Biochemist: The target is human ferredoxin-fold anticodon-binding domain-containing protein 1 (FDXACB1): LYPPCYVHDVSFWIDQKKGFDELEFHTVARAVSQDTIISIQFLSRFQHPKTQQVSLCYRLTYQTCDKALTQQQVASMQSQFRKEIQQHLYVIPR

The starting antibody Fv is: VH: QVQLVQSGAEVKKPGATVKISCKVSGYTFDDYYMHWVQQAPGKGLEWMGRVDPEDGATKYDPKFQGRVTITADTSTDTAYMELSSLRSEDTAVYYCARDYYPDMSYYRYFDYWGQGTLVTVSS VL: DIVMTQSPDSLAVSLGERATINCKSSQSVLRYPDNKNYLAWYQQKPGQPPKLLIYYASTRESGVPDRFSGSGSGTDFTLTISSLQAEDVAVYYCQQYYGHPTFGQGTKLEQL

Backbone model:
Amino acid sequence: LYPPCYVHDVSFWIDQKKGFDELEFHTVARAVSQDTIISIQFLSRFQHPKTQQVSLCYRLTYQTCDKALTQQQVASMQSQFRKEIQQHLYVIPR
Amino acid sequence: QVQLVQSGAEVKKPGATVKISCKVSGYTFDDYYMHWVQQAPGKGLEWMGRVDPEDGATKYDPKFQGRVTITADTSTDTAYMELSSLRSEDTAVYYCARDYYPDMSYYRYFDYWGQGTLVTVSS
Amino acid sequence: DIVMTQSPDSLAVSLGERATINCKSSQSVLRYPDNKNYLAWYQQKPGQPPKLLIYYASTRESGVPDRFSGSGSGTDFTLTISSLQAEDVAVYYCQQYYGHPTFGQGTKLEQL
Repeated sequence: LYPPCYVHDVSFWIDQKKGFDELEFHTVARAVSQDTIISIQFLSRFQHPKTQQVSLCYRLTYQTCDKALTQQQVASMQSQFRKEIQQHLYVIPR
Repeated sequence: QVQLVQSGAEVKKPGATVKISCKVSGYTFDDYYMHWVQQAPGKGLEWMGRVDPEDGATKYDPKFQGRVTITADTSTDTAYMELSSLRSEDTAVYYCARDYYPDMSYYRYFDYWGQGTLVTVSS
Repeated sequence: DIVMTQSPDSLAVSLGERATINCKSSQSVLRYPDNKNYLAWYQQKPGQPPKLLIYYASTRESGVPDRFSGSGSGTDFTLTISSLQAEDVAVYYCQQYYGHPTFGQGTKLEQL
């Protein structure tokens, strides 16, 4: 028996002119979670039919092999990650 | 007809500063990023950084961070690149280049280039 | 940084013959949101700036002759000139734009 795996999705609007830096997205994820995010999976792209705004959705999987994670700790990491992508990337979390 | 016209060649001493201009015509200047690329003798092309003329936002390669300043003046449709604390290894041709931004790309490829400006740094 | 490595450093090809230039990236340049390879090719003749030939690894820029083609995916890419013309003598560069732009070291193409 080992620590549970937590899955959280993040979606956000991008600025189509400024663009979305996927490498930096991964870098922010590793930094905020101290490598606790073990998987980042692109799920979908959505373009709003009226505004033409584009949003992206990624799935984050949190797990560690050498310490227990709680749901509270993961929720805190997810919250901080949402703040950090807004600060470091030209995105608006949904 | 898109054109990017750069200022002329310069000779500088180590420690000096150079400022190169890039005047554009044939398109709406504030709609596209302006990038600067260095090509040293015997070396390939190296990206230095970019500016968004619309809001002045910049991004620089870490190799040039702290020495390079890239600006845009939308009243004259002119971009500038200023490189300070010049060293002999900064001897190169410098290009301005317009991006073409495909869907959602943060980094881009360059569809139009200036003619290049030779900067020679001699000790 | 994503390191771009071209091979060969130079080659000589007879007029009308096929030229092949390879480019390898240190990590994948395939971007998942749009499933495209963020790879461009440029031609540079002496005393001139680079000229864009191909973007998205395989899409020719407008006005580029169809003898130029790009292929490959992920980390391995190829520029092919199907029938060399005299005006194709130049240095060719690959460039990735998945991360901050980096270029290959260049491949000098000469007429044999």

How does it sit?

Structural biologist: Every structure and outcome here is computed, not measured. H: and L: mark the heavy and light chains, target residues have no prefix, and each chain is numbered sequentially. In CDR-H2, H:D52, H:E54 and H:D55 form salt bridges with the target's loop lysines, K17 and K18. CDR-H3 follows that loop and reaches I14 and R45, while the light chain meets F20, E22, L23, F42 and L56.

Biochemist: What does H:D30F do in CDR-H1?

Structural biologist: H:D30 hydrogen-bonds to K17 through its backbone. This candidate comes out about level with the start, which stays the current lead. Phenylalanine keeps that bond, which needs no particular side chain.

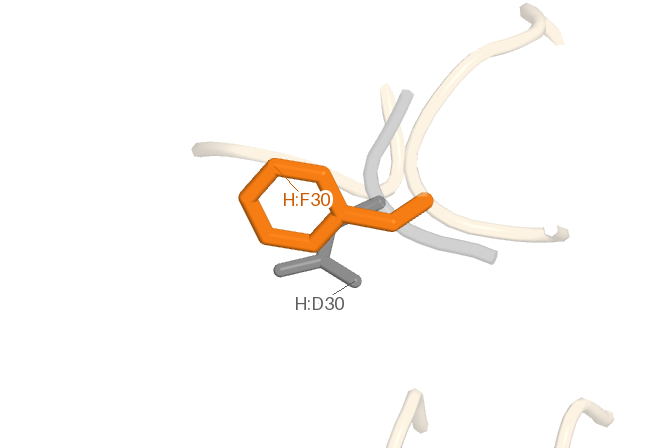
H:D30F, with no target residue near enough to draw; close-ups show old side chains gray, new ones orange and target residues blue. These views use one predicted model apiece and draw its polar contacts as dashes; the text counts only contacts that most of the models share.

Biochemist: And L:Y32I in CDR-L1?

Structural biologist: The tyrosine rests against F42. The prediction is essentially unchanged, so the mutation is not kept. Isoleucine only grazes E22 and F42, and other light-chain contacts disappear, leaving the tie unexplained.

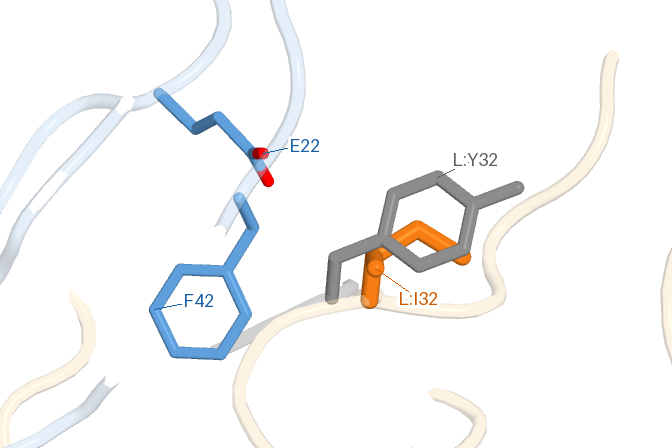
L:Y32I beside target E22 and F42.

Biochemist: What about its neighbour, L:R31Y?

Structural biologist: The arginine hydrogen-bonds to the F20 backbone. Tyrosine comes out far ahead in the prediction, giving a new current lead. It keeps that bond and lies against F20 and E22, while H:Y106 gains a backbone bond with F20. The ring probably helps seat this loop between both chains.

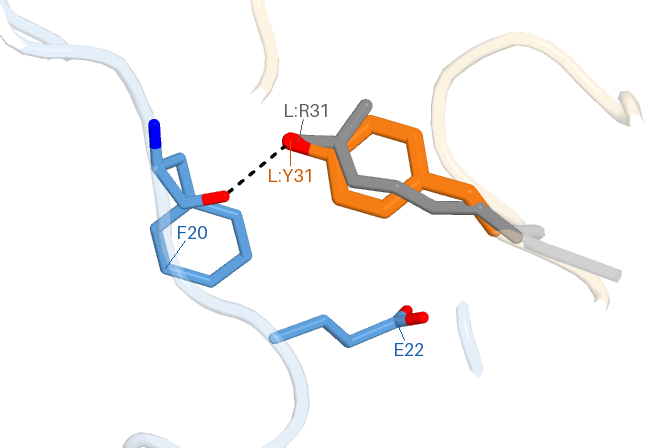
L:R31Y beside target F20 and E22.

Biochemist: How does H:S105F fare in CDR-H3?

Structural biologist: The serine just brushes K18, G19 and F20. In the prediction, this candidate comes out far behind. It has no reliable pose, so crowding by the ring is only a guess.

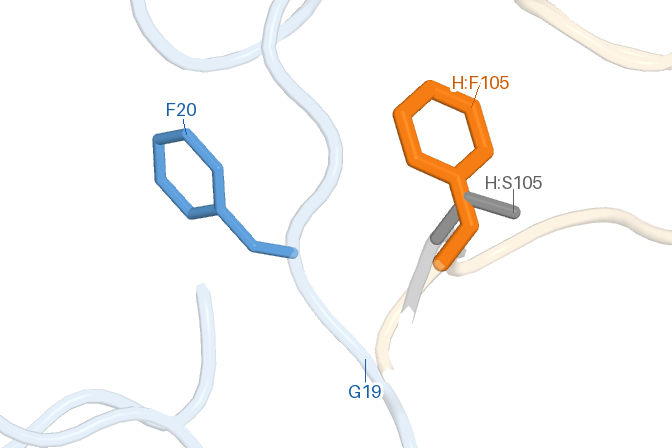
H:S105F with target G19 and F20.

Biochemist: Suppose H:D52Q comes with L:Y32F?

Structural biologist: H:D52 pairs with both lysines; L:Y32 contacts E22 and F42. The pair lands far behind in the prediction, without a dependable pose. Losing the charge may be responsible, but neither mutation is isolated.

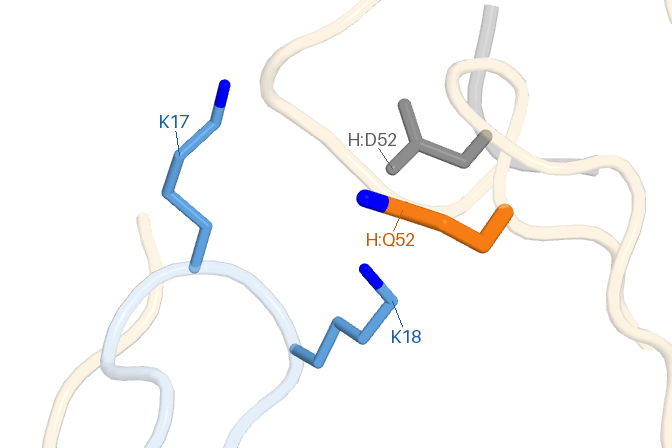
H:D52Q with target K17 and K18.

Biochemist: And L:Y32A with L:P33L?

Structural biologist: Beside that tyrosine on E22 and F42, the proline touches F20, F42 and L56, and its backbone bonds to R45. This comes out far behind the current lead. Alanine retains F42 and leucine meets R45 and L56, but L:Y31 and H:Y106 each lose an F20 interaction. Together the mutations may reshape CDR-L1.

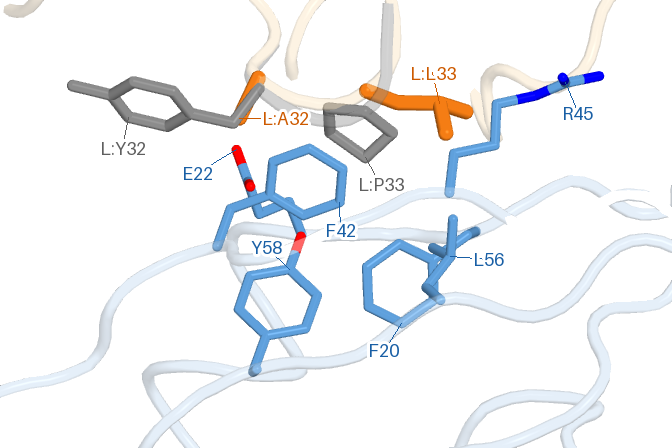
L:Y32A and L:P33L among target F20, E22, F42, R45 and L56.

Biochemist: What of H:Y106D with L:Y32F?

Structural biologist: H:Y106 covers G19, F20, D21 and Y90, and L:Y32 meets E22 and F42. The prediction puts this candidate far behind, with no trustworthy placement. Aspartate might repel D21, though L:Y32F could contribute.

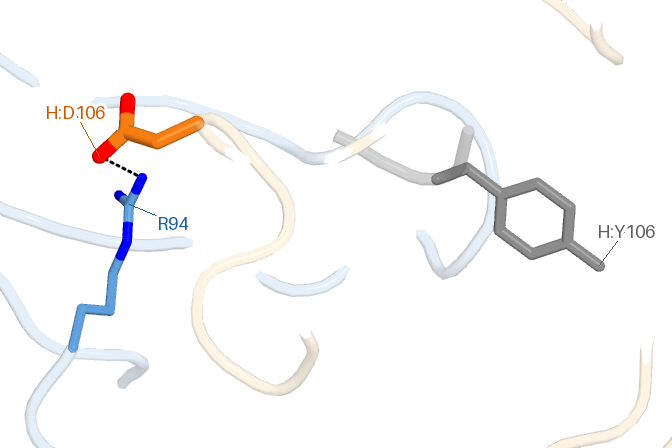
H:Y106D near target R94, with the old binder laid onto the new pose.

Biochemist: How about H:A57E with L:Y32H?

Structural biologist: H:A57, in CDR-H2, scarcely reaches K18 and Y90, while L:Y32 lies on E22 and F42. This candidate comes out far ahead in the prediction, and both mutations carry forward. Glutamate adds a salt bridge to K18 and a hydrogen bond to Y90. Histidine keeps the tyrosine's contacts and adds a hydrogen bond to E22. Either or both could explain the gain.

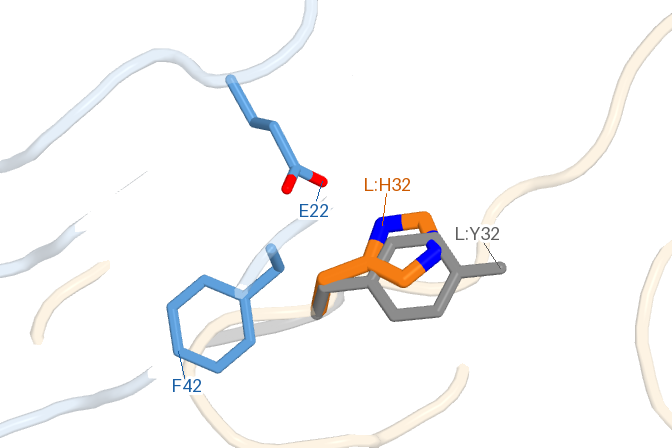
L:Y32H beside target E22 and F42.

Biochemist: What happens with H:M104W and L:Y98M?

Structural biologist: H:M104 touches R45 and pairs backbones with F20; L:Y98, in CDR-L3, hydrogen-bonds to E22 and touches L23. The prediction is roughly a tie, so the current lead stands. Tryptophan adds I14 and Q16 contacts, while methionine keeps the packing without the hydrogen bond. Gains and losses may cancel.

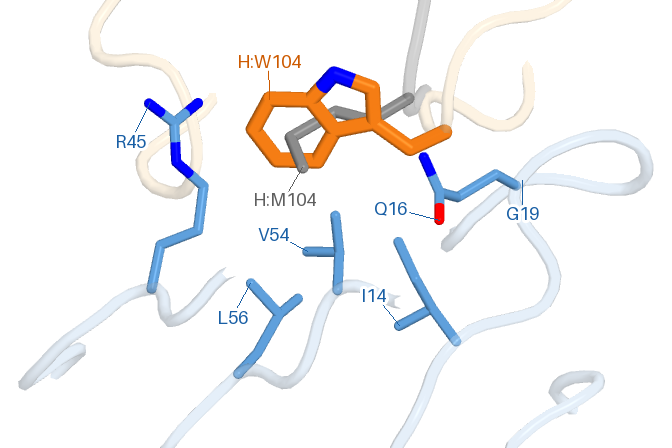
H:M104W among target I14, Q16, R45, V54 and L56.

Biochemist: And H:Y106S with H:Y107A?

Structural biologist: H:Y106 spans G19 to D21 and Y90, whereas H:Y107 merely skims D21. The pair comes out about even and is not retained. Serine still touches G19 and D21; alanine has no lasting contact. Apparently neither ring is essential here.

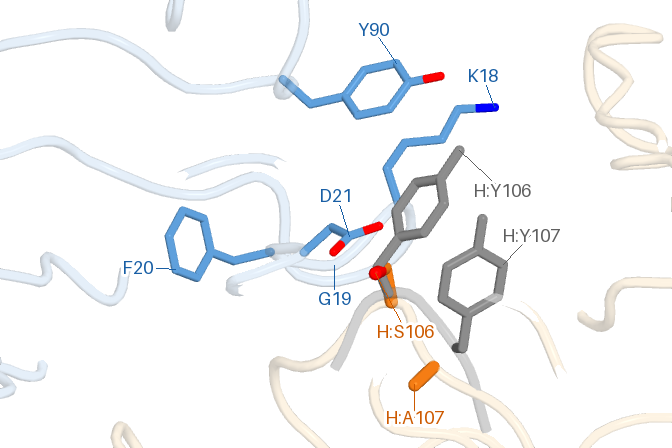
H:Y106S and H:Y107A with target K18 to D21 and Y90.

Biochemist: Back in CDR-H2, what about H:D55W?

Structural biologist: The aspartate forms a salt bridge with K18. Tryptophan comes out far behind in the prediction, and its pose is uncertain. A bulky neutral ring plausibly disrupts the acidic cluster around the lysines.

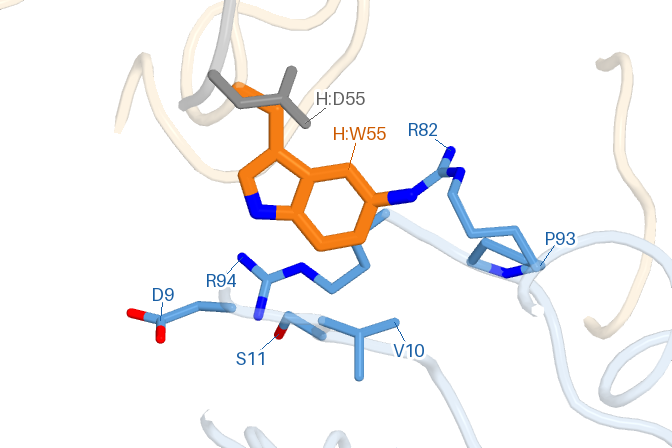
H:D55W near target D9, V10, S11, R82, P93 and R94, with the old binder laid onto the new pose.

Biochemist: What do H:M104I and H:Y107W do?

Structural biologist: The methionine meets R45 and the F20 backbone, and the tyrosine grazes D21. This candidate comes out ahead in the prediction and becomes the current lead. Isoleucine adds packing against I14 and L56, tryptophan hydrogen-bonds to D21, and H:D103 gains a salt bridge with R45. A branched side chain may suit those hydrophobic strand residues, but the credit cannot be divided.

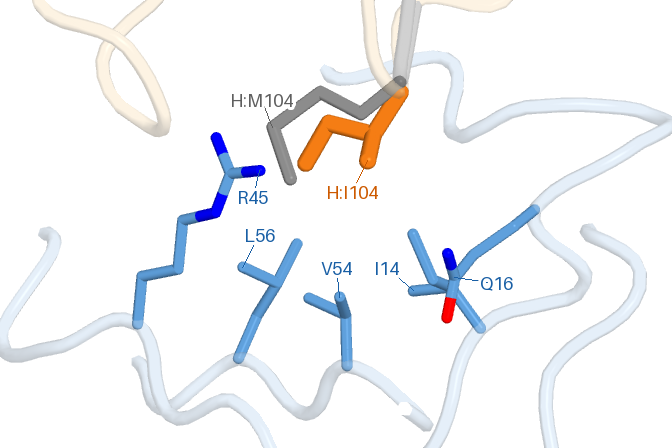
H:M104I among target I14, Q16, R45, V54 and L56.

Biochemist: And H:W107K with L:Y98R?

Structural biologist: The old residues hydrogen-bond to D21 and E22 respectively. The pair comes out behind in the prediction. Arginine forms a salt bridge with E22, but lysine finds no stable partner, H:I104 loses I14 and F20, and the H:D103 bridge disappears. Those losses seem to outweigh the new contacts.

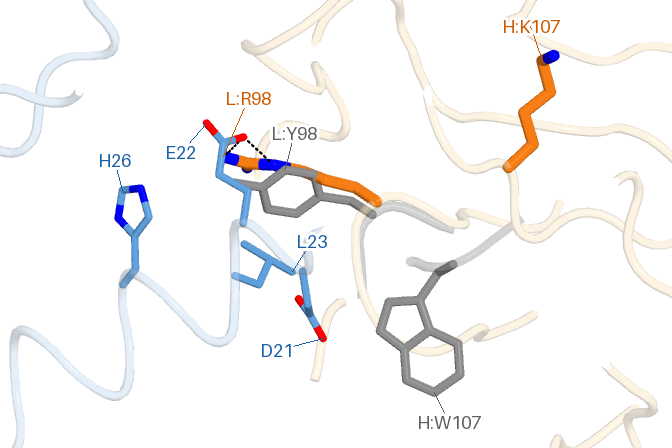
H:W107K and L:Y98R with target D21, E22, L23 and H26.

Biochemist: What about H:I104D with H:S105Y?

Structural biologist: Isoleucine sits against I14, R45 and L56, and serine lightly touches K18 to F20. Here the prediction leaves the candidate far behind. Aspartate takes over the R45 bridge from H:D103 but loses L56; tyrosine contacts F20 to E22, and L:Y31 loses its F20 bond. Charge on a hydrophobic patch, added bulk, or both may be to blame.

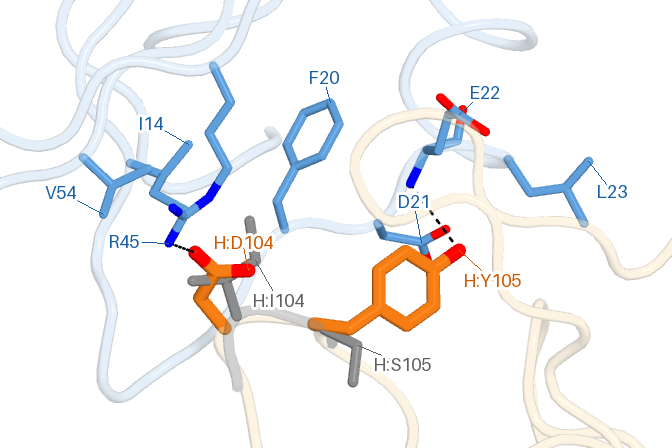
H:I104D and H:S105Y with target I14, F20, D21, E22 and R45.

Biochemist: Which design ranks highest overall?

Structural biologist: The one carrying L:R31Y, L:Y32H, H:A57E, H:M104I and H:Y107W. It comes out far ahead of the start, with a confidently predicted interface: VH: QVQLVQSGAEVKKPGATVKISCKVSGYTFDDYYMHWVQQAPGKGLEWMGRVDPEDGETKYDPKFQGRVTITADTSTDTAYMELSSLRSEDTAVYYCARDYYPDISYWRYFDYWGQGTLVTVSS VL: DIVMTQSPDSLAVSLGERATINCKSSQSVLYHPDNKNYLAWYQQKPGQPPKLLIYYASTRESGVPDRFSGSGSGTDFTLTISSLQAEDVAVYYCQQYYGHPTFGQGTKLEQL

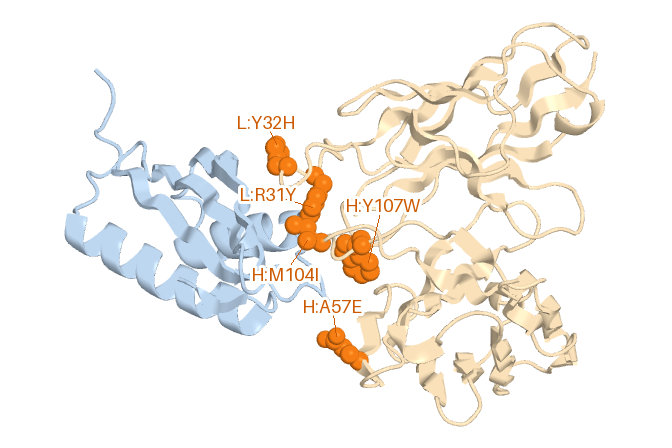
The final complex, target pale blue and binder pale orange, with side chains that differ from the start as orange spheres.

Biochemist: So what does this target want from a binder?

Structural biologist: The predictions favor acids at H:52, H:54, H:55 and H:57 around K17 and K18, and at H:103 facing R45. They favor tyrosine at L:31 against F20 and E22, the only gain traced to a single mutation. Paired changes suggest a hydrophobic H:104 for I14 and L56, proline at L:33, and hydrogen-bonding rings at H:107 for D21 and L:32 for E22. L:98 accepts tyrosine or methionine against L23, and H:106 tyrosine or serine along the loop.

They disfavor bulky rings at H:55 and H:105. Less certainly, because these changes come in pairs, they disfavor neutralizing H:D52, placing acids at H:104 or H:106, and making both H:107 and L:98 positive.